Scientist: The target is a GntR family transcriptional regulator from the Terrabacteria group, possibly a single domain of it: MKWILNEEEPIYIQIARAIEDEILQEGFLEEAQIPSTNELSRVYQINPATVLKGINLLVERNILYKKRGIGMFISTGAVSAIKETRKESFKQVVITNLLEEAKKLGISKKDLIEMIEMSKEEL

The starting design is a 94-residue minibinder: ENLLDALPAFGFSPGALPIAEDFVRWYQREAKRALEEGESVRSFSRRLRRAYRRHLRRLRRAGASEESARAFLRLLFLLALLFRLQARAYRARQ

The predicted pose of the binder on its target:
């Protein structure tokens, strides 16, 4: 979330990302029912089509699934799937941007590794 | 306001609805304070879950149906998501 550089991302992407973040956060079990499109749309006063578009992104990725006539549910394996996508994006975007900035500053990979090792931040 | 007006559509039993309303009122008060004070999403989420558990215990003592308990879990999800969106919008205005 803090890596979003453009706060004007389409609303449906923001909805999808927020749902993923809640799934990753403890307390929501896989196979649990999420709020309906109508519940979300009514409370947030967001066009139902926009909410549905955000939900459909997650259905296409098998993070959510629909039970006909019942509602939307968190898929088994959703947490792992979200983490795998986020790890791949981290490699392709965050690490690449880090190396590009390091190159501009004349910082070698060896220097970067030392900076990481000297950091007091835990993973 | 809009959160309280939406609650009847969640399918709460008559005994459960006032408890859900109390939880929403807690949210409205505490989310406003959290945004104004710059509380992190992680910190507020922990407080939200504690409030959820307190109100869930009340709901269960009132004899609420399993359907009401499931509705209450959906409400938690909705409020947690709402706070993330509100925090993003609030930060953008600063």

What does the site look like?

Colleague: Every structure and binding effect here comes from computation rather than measurement. The binder's fourth helix lies across a largely nonpolar patch. Its F77 touches target I19, E22, F28, I34 and P35, its L78 meets target P35, E39 and V43, and its L81 rests against target A18, I19 and Y44. Around them, binder R74 forms a salt bridge with target E39, and binder R84 pairs with target D21 and E22. Binder helices 1 and 3 touch the edges.

Scientist: Does the binder substitution L81I hurt or help binding?

Colleague: It is predicted to help, and becomes the running best. Isoleucine keeps target I19 and Y44 but leaves A18. Farther along helix 4, binder L85 reaches target Q14, and binder R88 pairs with target E9 while nearing the like-charged R17. Isoleucine branches closer to the backbone than leucine, which may seat the helix better.

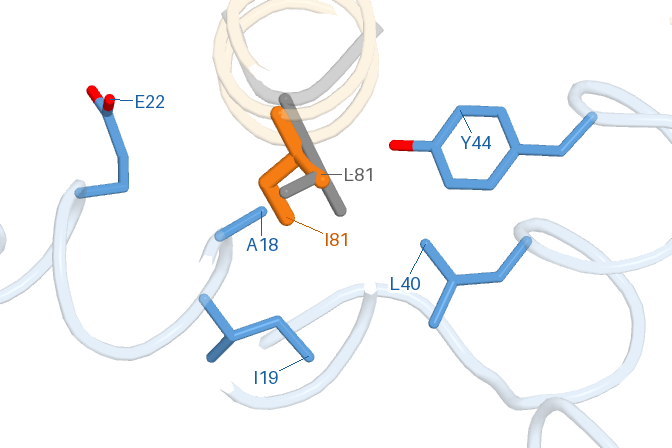
L81I with target A18, I19, E22, L40 and Y44, showing the old side chain in gray, the new in orange and target residues in blue. These views use one predicted model apiece and draw its polar contacts as dashes; only those that persist from model to model count as bonds in the text.

Scientist: Is S45H an improvement or a regression over the running best?

Colleague: A predicted regression, so serine stays. On helix 3, serine grazes target Q25, and histidine only brushes E22 and Q25. Binder I81 gains contact with target E22, but binder R49 loses its salt bridge to that glutamate, a possible cost in this particular design.

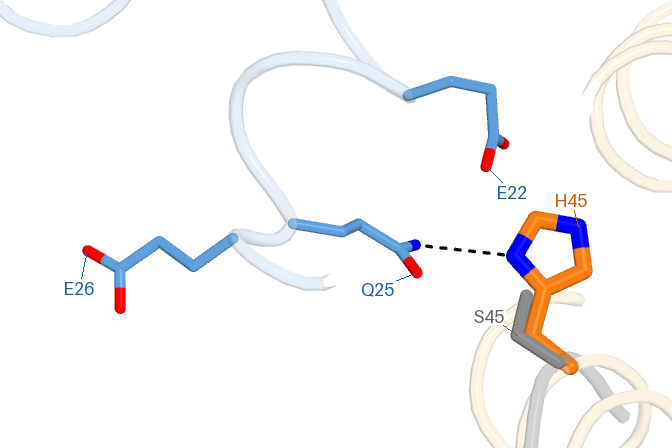
S45H with target E22, Q25 and E26.

Scientist: Does N2K reduce the binder's affinity?

Colleague: No, computed affinity seems steady, and asparagine is retained. It rests against target Q45 from the start of helix 1, whereas lysine hardly reaches it. That contact appears to contribute little.

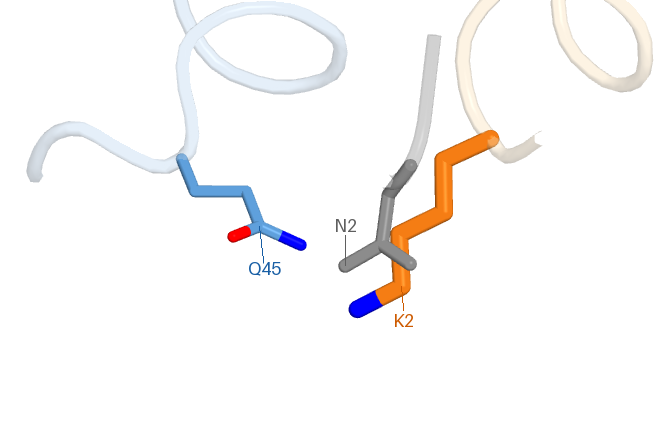
N2K beside target Q45.

Scientist: Does R74W hurt binding?

Colleague: Yes, predicted binding is far worse, so arginine stays. On helix 4, it lies against target I34 and P35 and pairs with E39. Tryptophan touches target Q33, P35 and E39 but has no charge to offer the glutamate. Binder F10 and L78 also lose target E39, and binder L3 loses target V43. The bulky ring probably disturbs its neighbours as well as removing the salt bridge.

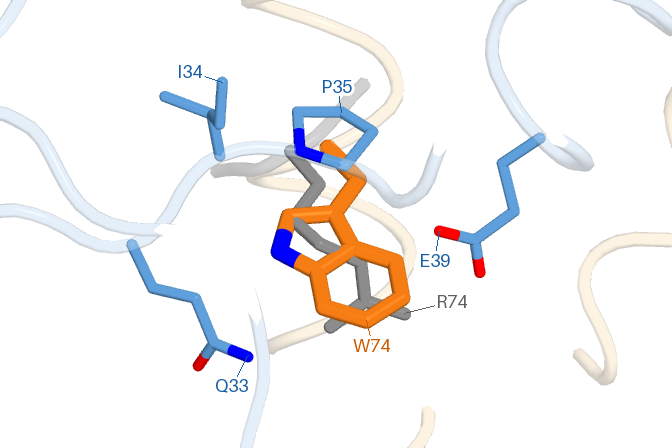
R74W with target Q33, I34, P35 and E39.

Scientist: Tell me whether I81V hurts or helps.

Colleague: It helps in the predictions and is carried forward. Valine keeps isoleucine's contacts with target I19 and Y44 and adds A18 and E22, despite being a carbon smaller. A compact branched side chain may let the helix settle closer to the target.

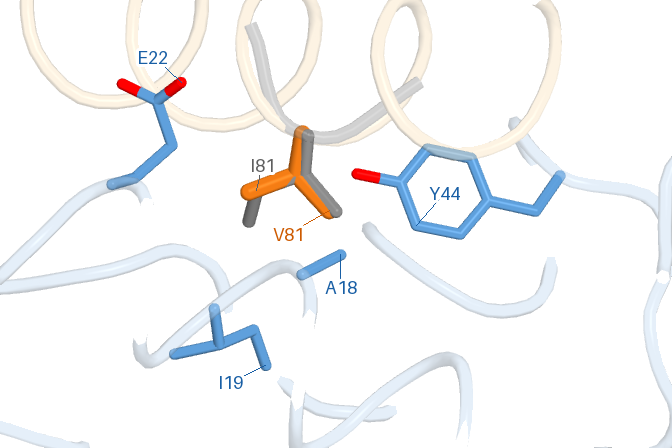
I81V among target A18, I19, E22 and Y44.

Scientist: In terms of binding, is L78M a step up or down from the V81 design?

Colleague: Neither; it is predicted to perform on par, and leucine stays. Both residues meet target P35, L40, V43 and Y44 from helix 4, with a hydrogen bond from their backbone to Y44. Flexible methionine also reaches target E39, to no apparent benefit.

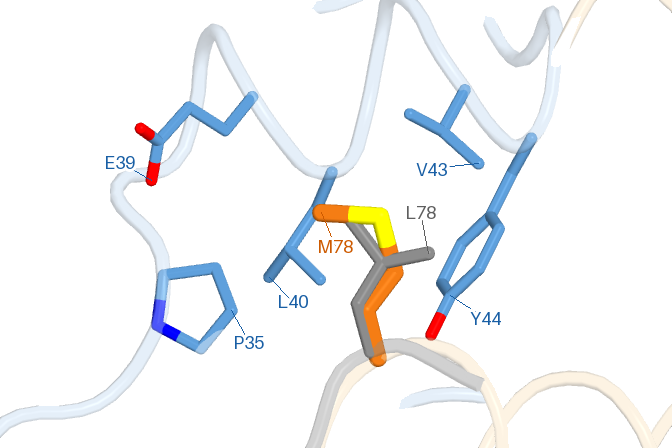
L78M with target P35, E39, L40, V43 and Y44.

Scientist: Does R88H lower affinity?

Colleague: No, modelled affinity holds steady, and the substitution is not kept. Late in helix 4, arginine pairs with target E9 and touches Q14, but sits near the positive R17. Histidine keeps only Q14, while binder L82 and L85 gain target W3. Losing an attraction and a repulsion together may roughly cancel.

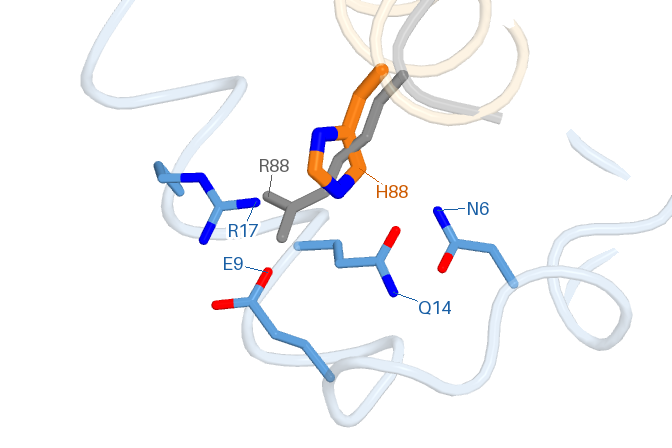
R88H with target N6, E9, Q14 and R17.

Scientist: Is R49H harmful to binding?

Colleague: No, predicted binding is essentially unchanged, and arginine remains. This helix 3 position trades a salt bridge with target E22 for contact with the ring of target F28, and binder N2 gains a hydrogen bond to target Q45. Either these compensate or the salt bridge is worth little here.

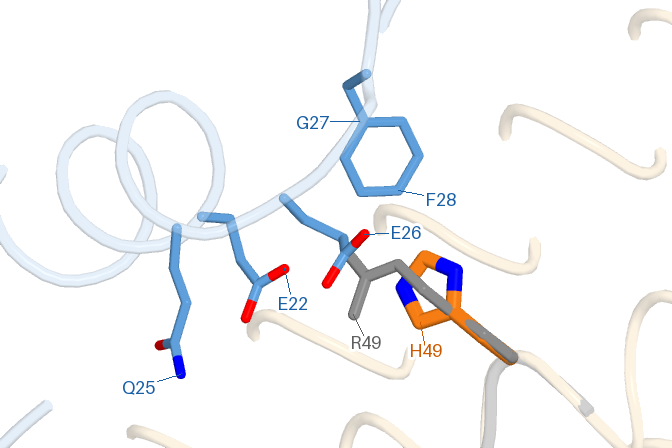
R49H with target E22, Q25, E26, G27 and F28.

Scientist: Does V81W help or hurt?

Colleague: It hurts predicted binding badly, so valine stays. Tryptophan keeps target A18, E22 and Y44 and reaches I15 and L40, but loses I19. Binder A80 comes off target E22, and binder R84 stops resting on target A18 and D21. New contacts from binder R49, R74 and F77 do not make up for it. The large ring probably wedges this stretch of helix away, consistent with the preference for valine.

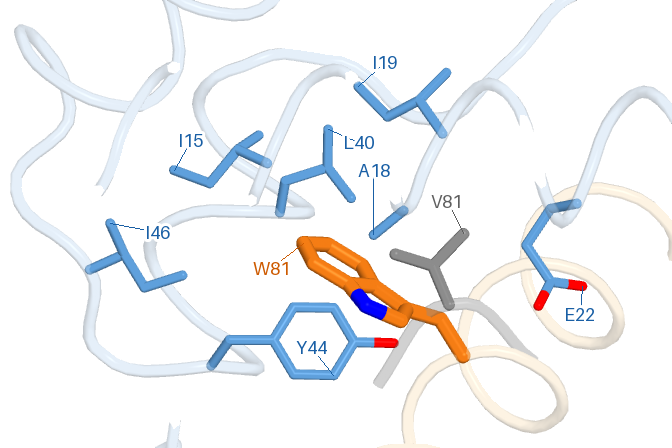
V81W among target I15, A18, I19, E22, L40, Y44 and I46.

Scientist: Is the R93M design an improvement or a regression?

Colleague: Neither; its computed binding matches the running best, which stands. Near the end of helix 4, neither arginine nor methionine makes lasting contact with the target, so there is little for the change in charge to affect.

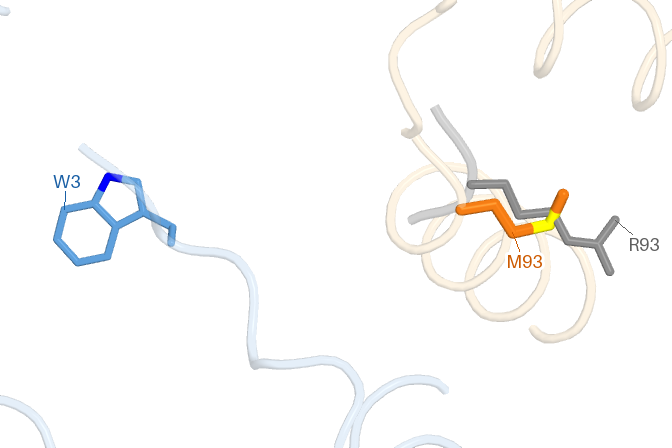
R93M with target W3.

Scientist: Does L76F weaken affinity?

Colleague: No, expected affinity is about the same, and leucine is retained. Either side chain leans on target F28 from helix 4. Binder Q86 and A89 pick up target W3, while binder R49 loses its salt bridge with target E22. Placing an aromatic ring beside the target's phenylalanine brings no evident net advantage.

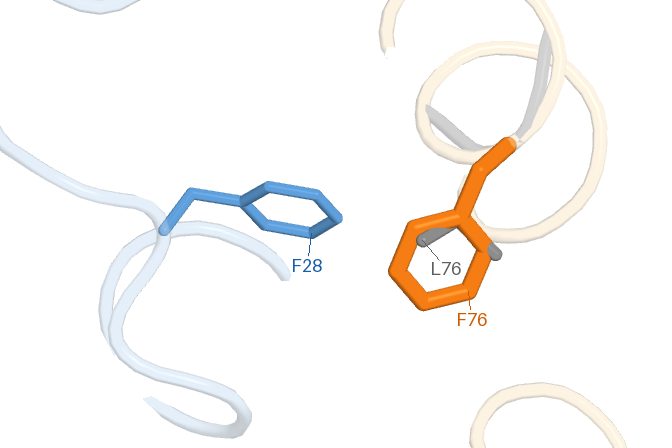
L76F beside target F28.

Scientist: Does L78A hurt the binder's binding?

Colleague: No, it is predicted to help, and joins V81 in the running best. Alanine keeps target V43 but gives up P35, L40 and Y44, including the backbone hydrogen bond. Binder R84 also packs less against target E22. On helix 1, however, binder A6 and F10 gain target V43, and binder A9 gains target E39. Removing bulk from helix 4 seems to let helix 1 close in, which the long methionine would not be expected to allow.

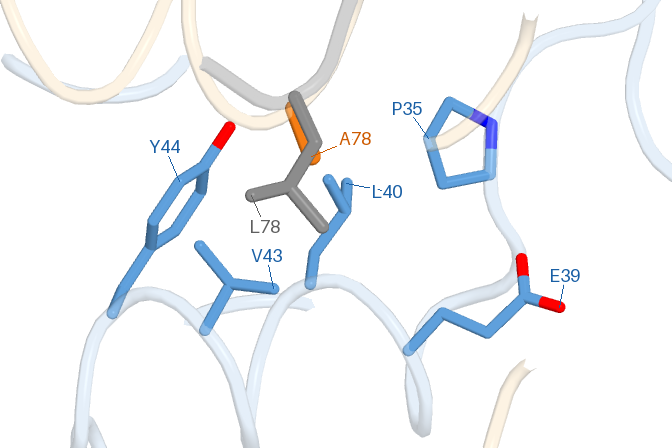
L78A with target P35, E39, L40, V43 and Y44.

Scientist: With A78 in place, say whether R88H hurts or helps.

Colleague: Neither, by prediction, so arginine stays. Here it hydrogen-bonds to and rests on target Q14, besides pairing with E9 and lying near R17. Histidine merely skims Q14. Relief from the like charge may again offset the losses.

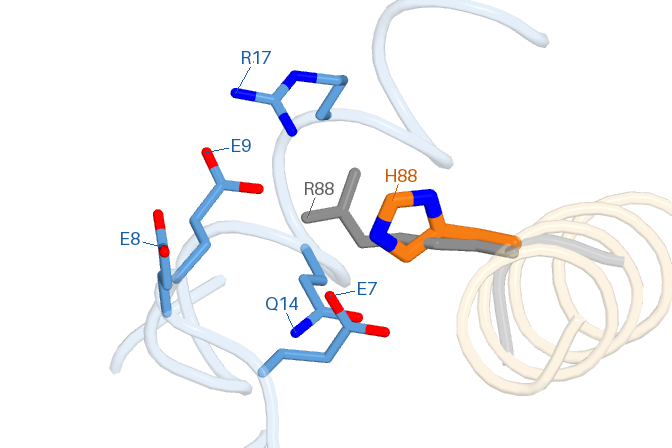
R88H with target E7, E8, E9, Q14 and R17.

Scientist: And is S45H an improvement or a regression on this running best?

Colleague: Neither; it is modelled as on par and is not kept. Histidine now hydrogen-bonds to target Q25, which serine only grazes, and binder R84 gains a hydrogen bond to the backbone of target D21. This time binder R49 keeps its salt bridge. The effect of a substitution can evidently depend on the design around it.

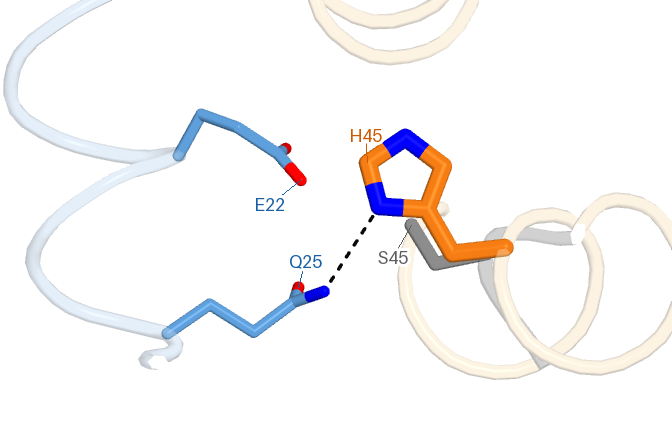
S45H with target E22 and Q25.

Scientist: Does S45N reduce affinity?

Colleague: No, predicted affinity seems level, and serine remains. Asparagine replaces the faint touch on target Q25 with hydrogen bonds to E22 and Q25. At the edge of an interface, such bonds may do little more than replace bonds to water.

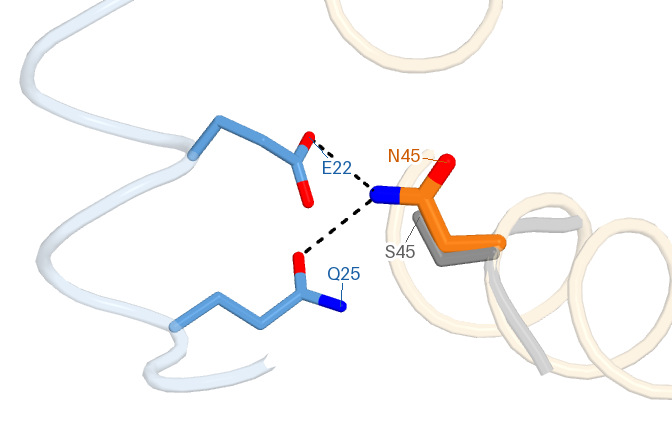
S45N with target E22 and Q25.

Scientist: Does L76D damage binding?

Colleague: No, computed binding is essentially unchanged, and leucine stays. The short, charged aspartate scarcely reaches target F28, where leucine rests. Binder R49 loses its contacts with target G27 and F28, while binder R84 regains packing on target E22. The contacts do not clearly explain this tolerance.

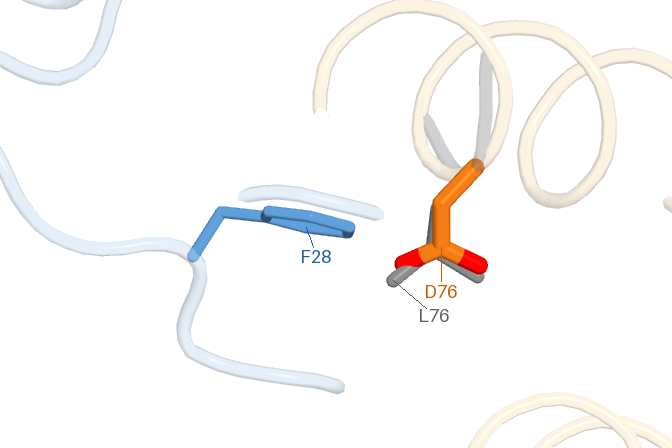
L76D beside target F28.

Scientist: Does F77N hurt or help?

Colleague: It is predicted to hurt severely, so phenylalanine stays. From helix 4, the ring spans target I19, F28, I34 and P35, whereas asparagine keeps only F28 and P35. Binder R49 also loses its salt bridge to target E22 and its hold on G27, although binder V81 gains target F28 and binder R84 gains packing on E22. A small polar amide probably leaves this hydrophobic hollow poorly filled.

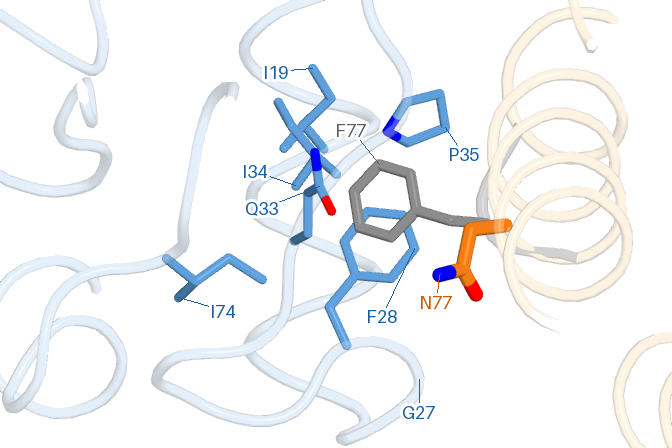
F77N among target I19, G27, F28, Q33, I34, P35 and I74.

Scientist: Which design ranks best overall?

Colleague: The one carrying L78A and L81V relative to the start, which it far surpasses in predicted binding. Its interface is modelled with confidence, and its sequence is: ENLLDALPAFGFSPGALPIAEDFVRWYQREAKRALEEGESVRSFSRRLRRAYRRHLRRLRRAGASEESARAFLRLLFALAVLFRLQARAYRARQ

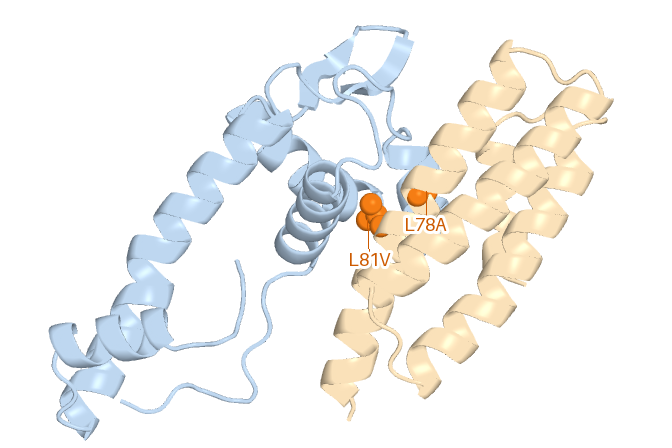
The whole final complex, with the target in pale blue, the binder in pale orange and the side chains changed by L78A and L81V as orange spheres.

Scientist: So what does this target want from a binder?

Colleague: The predictions favor an interface carried by binder helix 4, with side chains sized to each spot. Position 77 suits a large hydrophobic ring against target I19, F28, I34 and P35, and position 74 suits an arginine paired with target E39, though each was compared with only one alternative. Position 81 does best with compact valine among target A18, I19 and Y44. Position 78 does best with alanine, apparently making room for helix 1 at target E39 and V43. Binder R84 and L85 extend the modelled interface, but no substitution tests them.

Binder positions 2, 49, 76, 88 and 93 tolerate the changes tried, and extra hydrogen bonds from position 45 bring no predicted gain. What the predictions most disfavor is tryptophan at 74 or 81, and a small polar residue in place of the ring at 77.